Engineer: The target is a bacterial cyclic nucleotide-binding domain-containing protein: MDVSRLREIYLFKNLSERVLGEVAALAYTEEFNRGEKIVSEGEAGDKFYLILSGEVRISKTIVGIGEEALAILKPGNYFGEMALLDDESTRSADATADKRCTLSVITRRDLEQLLSQNKDLAYELLWSFVRTLSSRLRETNAKMTFLAAAGKFDR

The starting minibinder has 66 residues: MSFLIRMAKRLVKKGDFDAAEPAIALAFLLFGDPDSPYYTEEQKKKGLAELKEVYKEFKESKKKSQ

Here is the predicted structure of the unmutated complex.
Amino acid sequence: MDVSRLREIYLFKNLSERVLGEVAALAYTEEFNRGEKIVSEGEAGDKFYLILSGEVRISKTIVGIGEEALAILKPGNYFGEMALLDDESTRSADATADKRCTLSVITRRDLEQLLSQNKDLAYELLWSFVRTLSSRLRETNAKMTFLAAAGKFDR
Amino acid sequence: MSFLIRMAKRLVKKGDFDAAEPAIALAFLLFGDPDSPYYTEEQKKKGLAELKEVYKEFKESKKKSQ
């Protein structure tokens, strides 16, 4: 997998080249034909996806209305990164191959195994996640506070 | 029990305290932030209770290993 694409992901941005290389080595490729479902809404997820080629349509099914498209993700986009940290949430939407897709996949189980087998790597990777999430949580909270003060949540 | 809390607990039991520390810290960032968008208040309360027990075990086990 392309290490430079992984560094653009917020969870991985602070990893050393060595650790990022070990994480990249966990990745494997899945291919989907146009119209195939990659992730189903309501399904428990353990996979992180990076789009290498093709396009992925994100949608929800609304009872009484049908499928409603939310976004089209292109090469370089990713989804499912919280599956690497939390196994108690379910997928909030469907992901369907809008064209033939090649995706790079990392599973939480493979990441957990890597961390259990290499203490020095686990130390570095977990502290990098702490630093990254600490920064992102403060940024997110500041954004939410701004939106609340501006009255955006009431609309 | 959340994946992060289970991982932290496992690392403490294995004596991998250097890796256990950031795992515990990461879990506190997720469950301990009152404004966190990732969890409901019920999930935060449950996670914090579980995490406090893991942290207590971490401190006790680390002290014994010294």

Where do they meet?

Analyst: Along target helices with a hydrophobic stretch from Leu115 to Leu137, and at an acidic loop containing Asp86, Asp87 and Glu88. The binder uses its N-terminus, its first two helices and nearby loops. Every residue I number above 66 is the target's, and every mutation is the binder's. All structures and outcomes are computed, with nothing measured in the lab.

Engineer: Call the best design so far the parent. Which direction does binding move with M1Y and F3K?

Analyst: Downward, in the prediction. The parent's Met1 backbone hydrogen-bonds to target Glu88, while Phe3, in helix 1, rests against Leu85, Arg108 and Glu112. Lysine may suit that partly hydrophobic spot poorly, but the mutant has no reliable pose to confirm it.

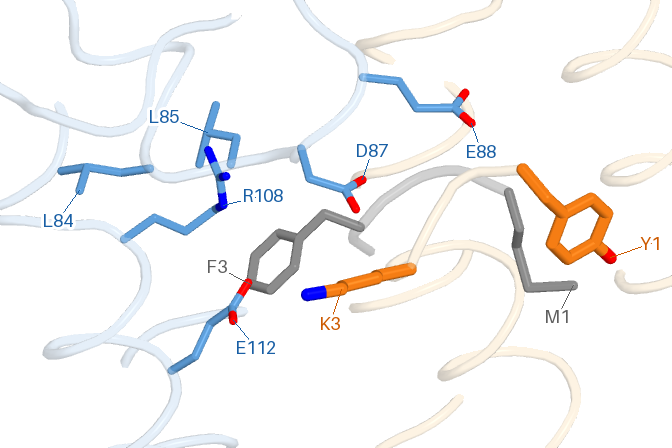
F3K and M1Y near target Leu85, Glu88 and Arg108, with old side chains gray, new ones orange and target residues blue. These views use one predicted model apiece and draw its polar contacts as dashes; some don't hold up in repeat predictions, and the text doesn't count them.

Engineer: Is the F3L, L29F, D35A mutant worth pursuing?

Analyst: No, it is predicted to bind worse. Leucine keeps position 3 hydrophobic, phenylalanine enlarges a helix 2 contact with target Val130 and Ser134, and alanine removes a loop charge grazing Asn141. The placement is too uncertain to show which matters.

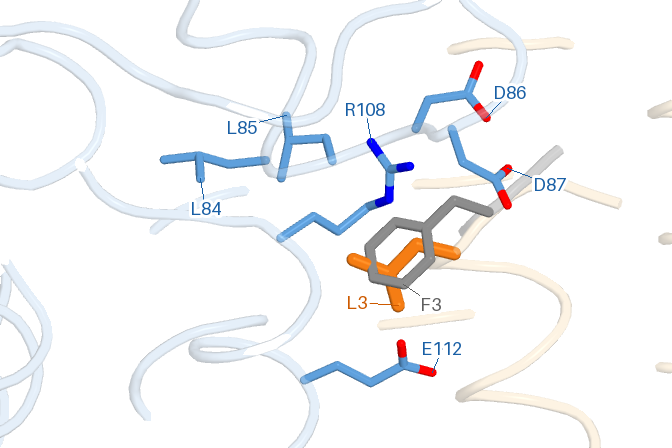
F3L near target Leu85, Arg108 and Glu112.

Engineer: Could you help me understand how F3R, D18E and Y38N affect recognition?

Analyst: Predicted recognition suffers badly, and no trustworthy pose emerges. In the parent, Asp18 in helix 2 touches target Tyr123, and loop residue Tyr38 covers Met82 and Leu137. Removing two aromatic rings while putting a positive charge near Arg108 could be costly.

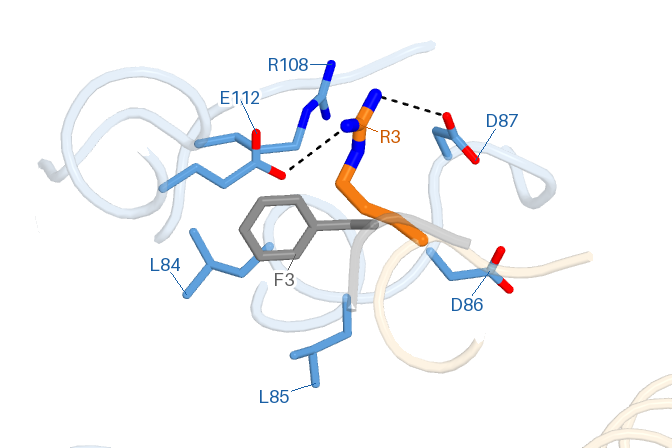
F3R near target Leu85, Asp87 and Arg108.

Engineer: Which way does binding go with F3M and A19V?

Analyst: Sharply upward in the model, so this becomes the parent. Met3 keeps the backbone hydrogen bond to target Asp87 and lies against Asp87, Arg108 and Glu112. In helix 2, Val19 meets Lys119, where alanine met Ala122. The pose shifts, and binder Tyr38 gains a backbone bond to Thr90. Flexible methionine and bulkier valine may seat the helices better, though their contributions are inseparable here.

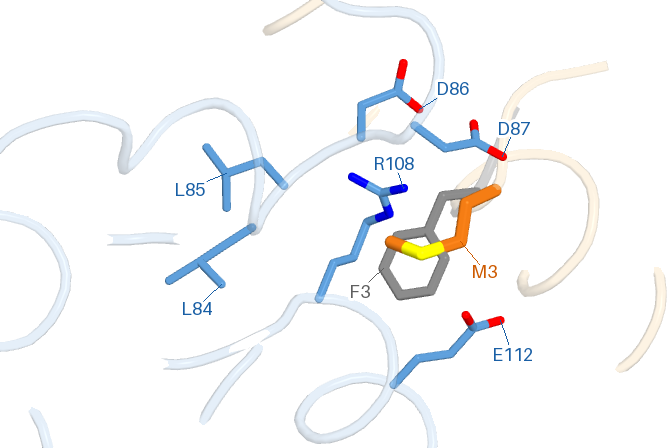
F3M near target Asp87, Arg108 and Glu112.

Engineer: Is P22E with F28W and G32L worth pursuing?

Analyst: No, predicted binding is far worse, without a dependable pose. All three sit in helix 2. The parent's Pro22 presses on target Leu126 and Trp127, an unpromising place for a charge. Phe28 only brushes Phe146 and Gly32 has no stable contact, so the effect of enlarging them is unclear.

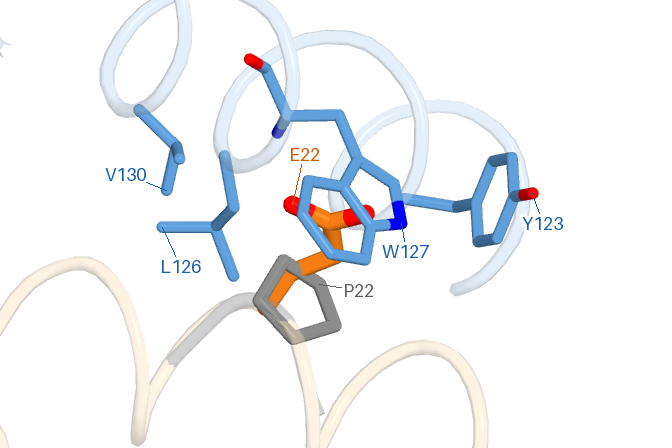
P22E, laid onto the parent's pose, near target Leu126 and Trp127.

Engineer: What happens to recognition with S2R, D16K and P34L?

Analyst: It suffers greatly in the prediction, leaving the placement uncertain. The parent's Ser2 hydrogen-bonds to target Asp86 and Glu88, and loop residue Asp16 forms a salt bridge with Lys119. Lysine there plausibly turns attraction into repulsion. Pro34, also in a loop, has no steady contact to lose.

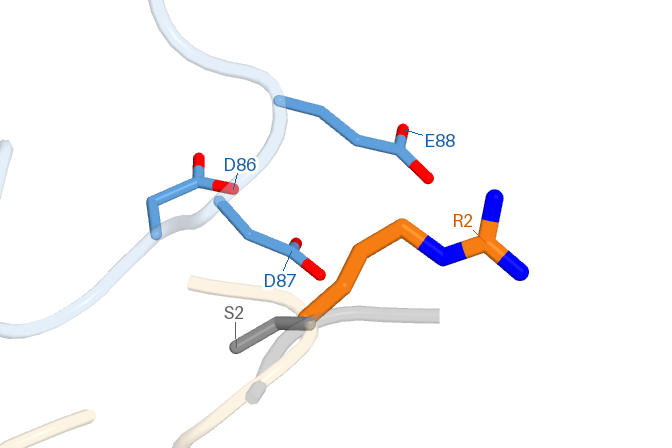
S2R beside target Asp86, Asp87 and Glu88.

Engineer: Where does binding move with L11W, S36N and Y38S?

Analyst: Upward, as modelled, and all three carry into the new parent. Leu11 in helix 1 had no steady contact, but tryptophan reaches target Ala122 and Leu126, probably burying more hydrophobic surface. In the loop, Asn36 now grazes Met82, and Ser38 trades tyrosine's Met82 and Thr90 contacts for Ser89. Binder Arg6 also gains a salt bridge with Glu112. No single mutation can claim the gain.

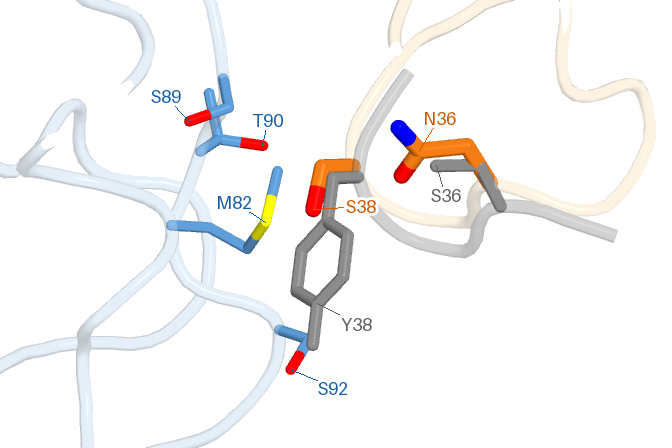
Y38S and S36N near target Met82, Ser89 and Thr90.

Engineer: Are L29I and K46R worth pursuing?

Analyst: Not for binding, which is predicted to be unchanged, so the parent stays. Ile29 adds target Leu133 and Ser134 to leucine's Val130 contact, but binder Leu26 loses Leu133, perhaps cancelling the benefit. In helix 3, Arg46 gives up lysine's faint touch on Glu88.

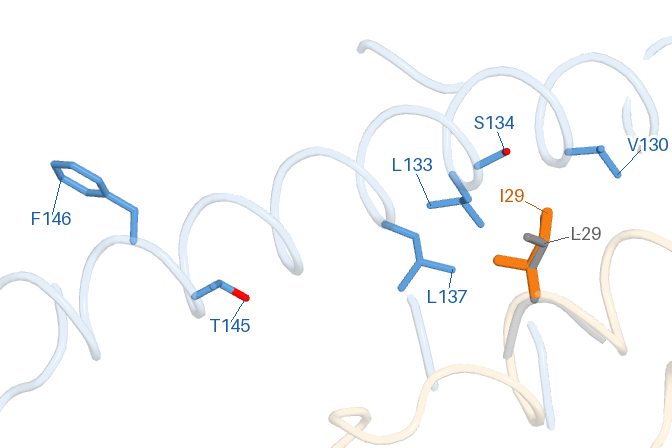
L29I near target Val130, Leu133 and Ser134.

Engineer: Help me understand the effect of R10L and Y39H on recognition.

Analyst: Modelled recognition suffers. Leu10 in helix 1 sits more closely on target Ser116 than arginine did. In the loop, His39 keeps tyrosine's hydrogen bond to Asp86 but loses the packing on Glu88 and Ser89. The smaller ring may support that loop less well; binder Ser2 and Met3 also lose their bonds to Asp86 and Asp87.

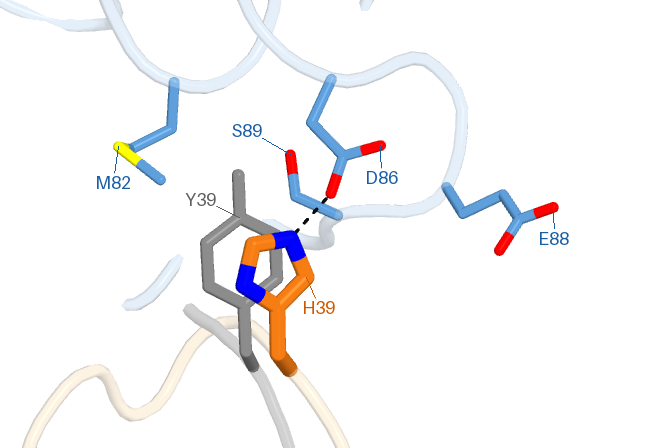
Y39H near target Asp86, Glu88 and Ser89.

Engineer: Which direction do D18S and P22S take binding?

Analyst: Downward, by the prediction. Ser18 still touches target Tyr123, and Ser22 still touches Leu126 and Trp127, so those contacts don't explain it. Serine may cover hydrophobic surface less well than proline, and binder Met7 and Leu26 lose contact with Glu112 and Leu133, respectively.

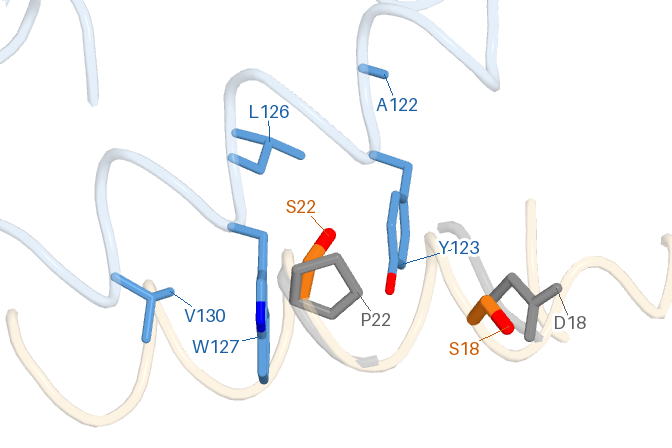
P22S and D18S near target Tyr123, Leu126 and Trp127.

Engineer: Is the D16N, L26G mutant worth pursuing?

Analyst: No, it is expected to bind worse. Neutral Asn16 loses the salt bridge to target Lys119. Leu26, in helix 2, lay against Phe129, Val130 and Leu133, whereas glycine hardly reaches that patch and tends to destabilize helices. Either loss could contribute.

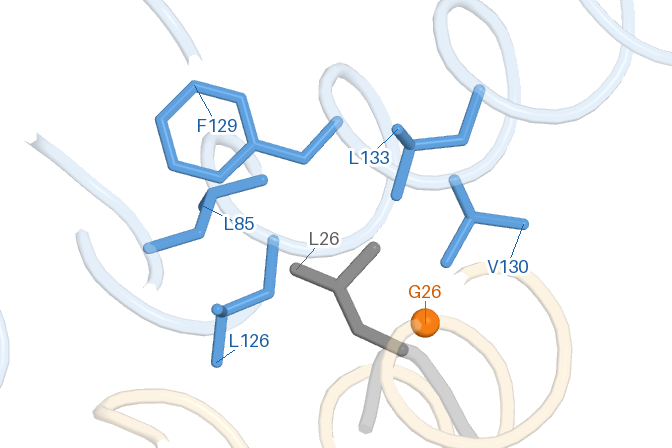
L26G near target Phe129, Val130 and Leu133.

Engineer: How does recognition respond to D18E, A25L and L48Y?

Analyst: It suffers in the model. Glu18 keeps target Tyr123, and position 48 in helix 3 makes no lasting contact either way. In helix 2, Leu25 keeps Val130 but exchanges alanine's Phe146 contact for Trp127. The pose shifts and the binder's N-terminus loses its bonds to Asp86, Asp87 and Glu88, which may account for the decline.

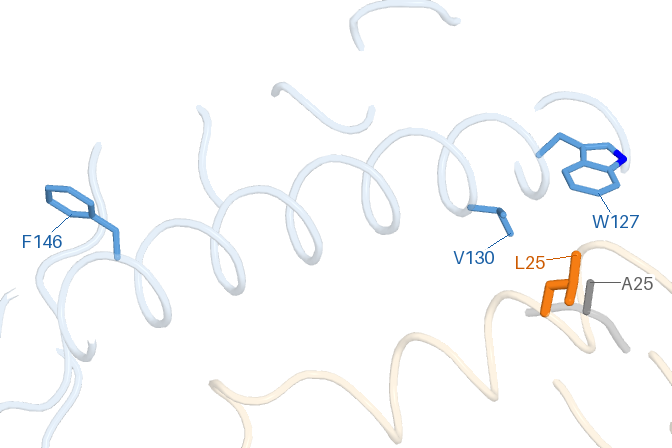
A25L near target Trp127, Val130 and Phe146.

Engineer: Which way does binding move with M7A, E21R and P22V?

Analyst: Steeply downward, as predicted. Ala7 in helix 1 loses methionine's contacts with target Glu112 and Leu115, and Arg21 in helix 2 loses glutamate's with Trp127. Val22 keeps proline's partners and adds Tyr123, so the vacated contacts look the likelier cause.

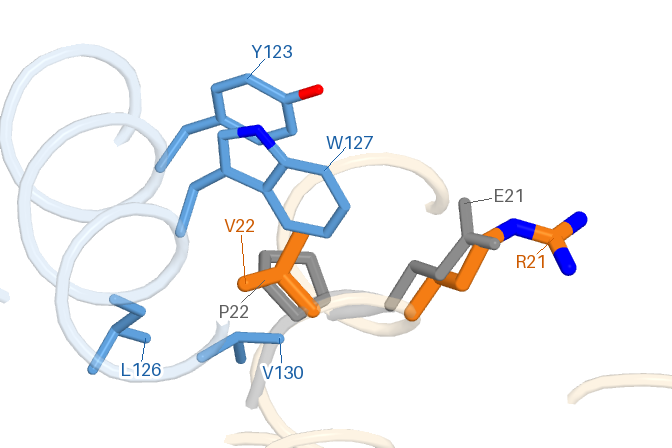
P22V and E21R near target Tyr123, Leu126 and Trp127.

Engineer: Is M3R with Y39Q worth pursuing?

Analyst: No, computed binding is worse. Arg3 forms salt bridges with target Asp87 and Glu112, but gives up methionine's Leu85 contact and sits close to positive Arg108. Binder Arg6 loses its own Glu112 bridge, suggesting competition. Gln39 keeps the Asp86 hydrogen bond without tyrosine's packing.

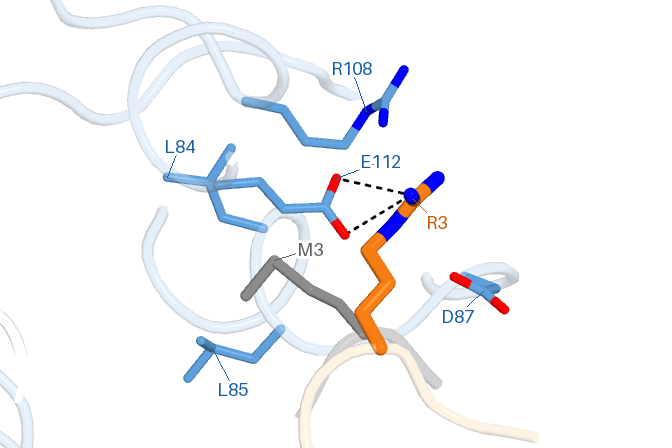
M3R near target Asp87, Arg108 and Glu112.

Engineer: Could you explain what S2L, M7K and V19W do to recognition?

Analyst: Predicted recognition suffers heavily. Leu2 replaces serine's hydrogen bond to target Asp86 with packing on Leu85 and Asp86. Lys7 bonds to Glu112 and Ser116 but abandons Leu115. Trp19 keeps valine's Lys119 and Tyr123 contacts and adds a bond to the Lys119 backbone. These additions apparently fail to offset the losses, including binder Met3's bond to Asp87 and Tyr39's to Asp86.

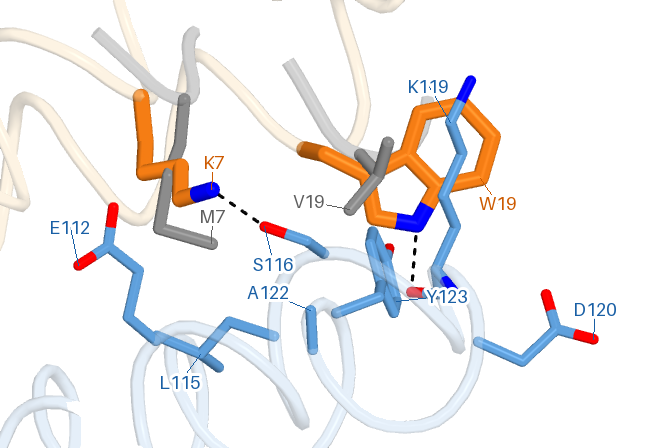
V19W and M7K near target Glu112, Leu115, Lys119 and Tyr123.

Engineer: Where do A25R and Y55L move binding?

Analyst: Nowhere; the prediction stays about flat, and the parent stands. Arg25 keeps target Val130 and swaps Phe146 for Trp127 and Phe153, so this position can take a long side chain. In helix 3, Leu55 meets Phe153, where tyrosine skimmed Ala150 and Asp154.

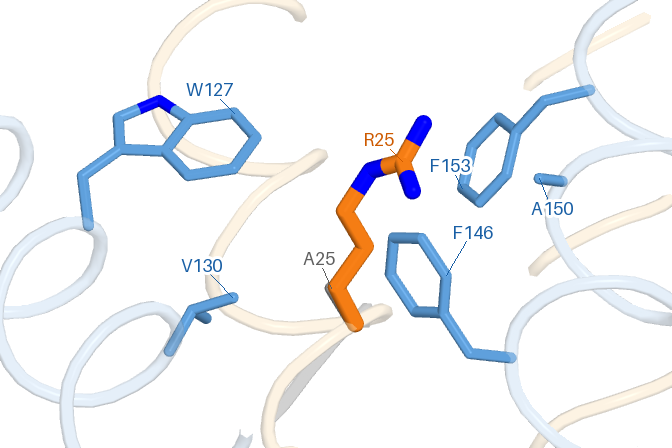
A25R near target Trp127, Val130 and Phe153.

Engineer: Is the Y39D, L48F, K59A mutant worth pursuing?

Analyst: No, it is modelled to bind far worse. Asp39 loses tyrosine's hold on the acidic target loop, possibly through repulsion. Ala59 in helix 3 forfeits lysine's salt bridge with Asp154, and Phe48, like leucine, stays off the interface.

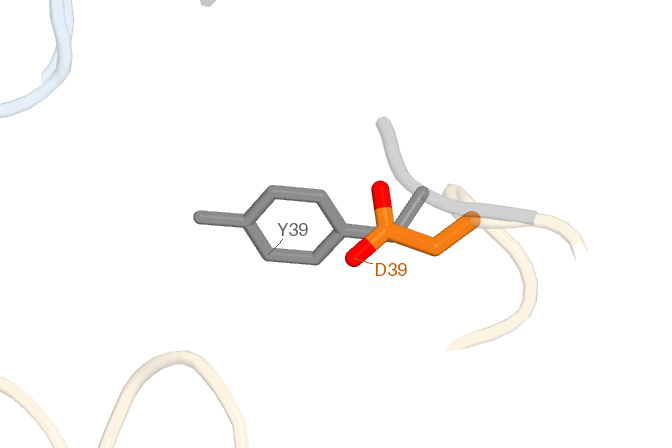
Y39D, with the parent laid onto the new pose and no target residue close enough to draw.

Engineer: What is the effect of M3F, E21S and L29R on recognition?

Analyst: It suffers, according to the prediction. Restored Phe3 keeps the backbone bond to target Asp87 but trades Leu85 for Leu115. Ser21 scarcely reaches Trp127, and Arg29 leaves hydrophobic Val130 for Ser134. With helix 2 losing contacts too, this doesn't settle methionine against phenylalanine.

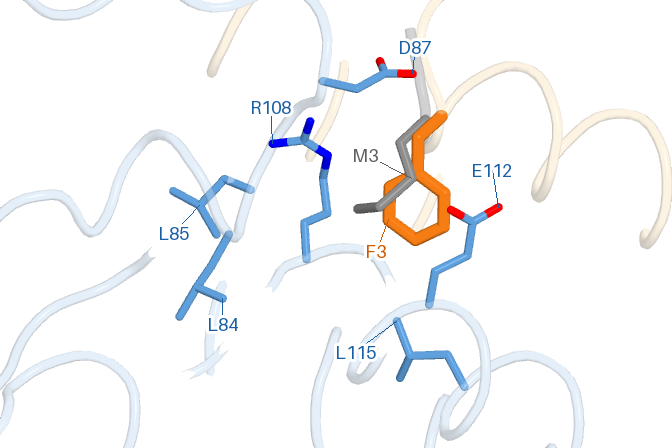
M3F near target Arg108, Glu112 and Leu115.

Engineer: Which direction does binding move with S2K and M3R?

Analyst: Far downward in the model. Lys2 loses serine's hydrogen bond to target Asp86 and only brushes Asp87. Arg3 again bridges Asp87 and Glu112 while crowding Arg108, and binder Arg6 again loses its Glu112 bridge. Positive charge alone seems insufficient beside this acidic loop.

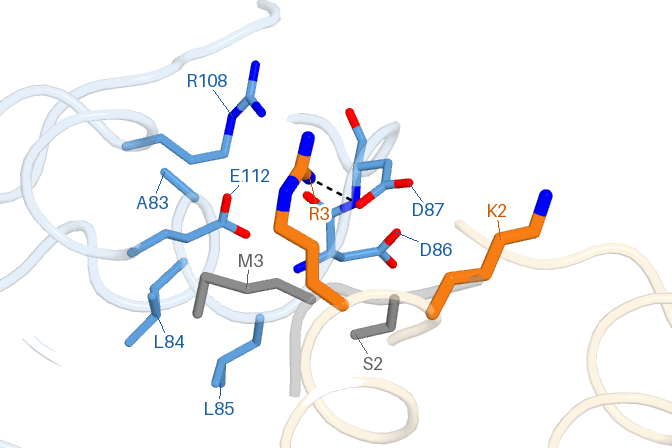
M3R and S2K near target Asp86, Asp87, Arg108 and Glu112.

Engineer: Which design comes out best overall?

Analyst: The one carrying F3M, L11W, A19V, S36N and Y38S, predicted to bind far better than the start, with a confidently modelled interface: MSMLIRMAKRWVKKGDFDVAEPAIALAFLLFGDPDNPSYTEEQKKKGLAELKEVYKEFKESKKKSQ

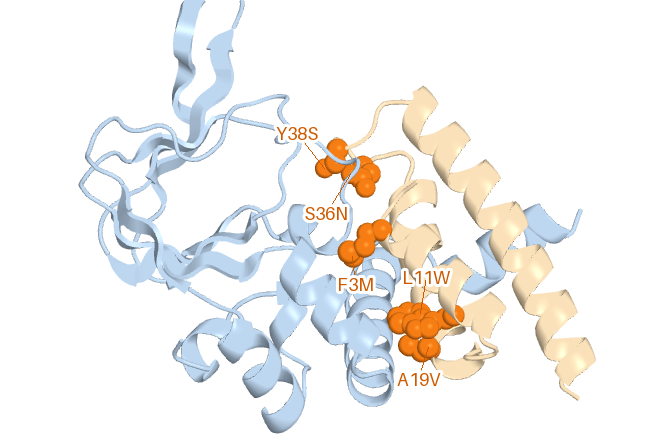
The final complex, with the target pale blue, the binder pale orange and side chains that differ from the start as orange spheres.

Engineer: What does this target want from a binder?

Analyst: The mutations came in groups, so individual preferences are inferences. The predictions favor nonpolar coverage of the target helices: binder Met3 against Leu85, Met7 on Leu115, Trp11 and Pro22 on Leu126, Val19 on Lys119 and Tyr123, and Leu26 and Leu29 around Val130.

At the acidic loop, they favor a small polar Ser2 and an aromatic Tyr39 hydrogen-bonding to Asp86, with the binder's N-terminal backbone holding Asp87 and Glu88. They also favor keeping the salt bridges from Arg6 to Asp87 and Glu112, Asp16 to Lys119, and Lys59 to Asp154. Positions 25 and 55 appear to allow some variation, as does isoleucine at 29.

They disfavor positive charge at 2, 3 or 16, negative charge at 22 or 39, and shrinking 7 or 26. New contacts tend not to pay when the binder's existing bonds to the acidic loop are lost.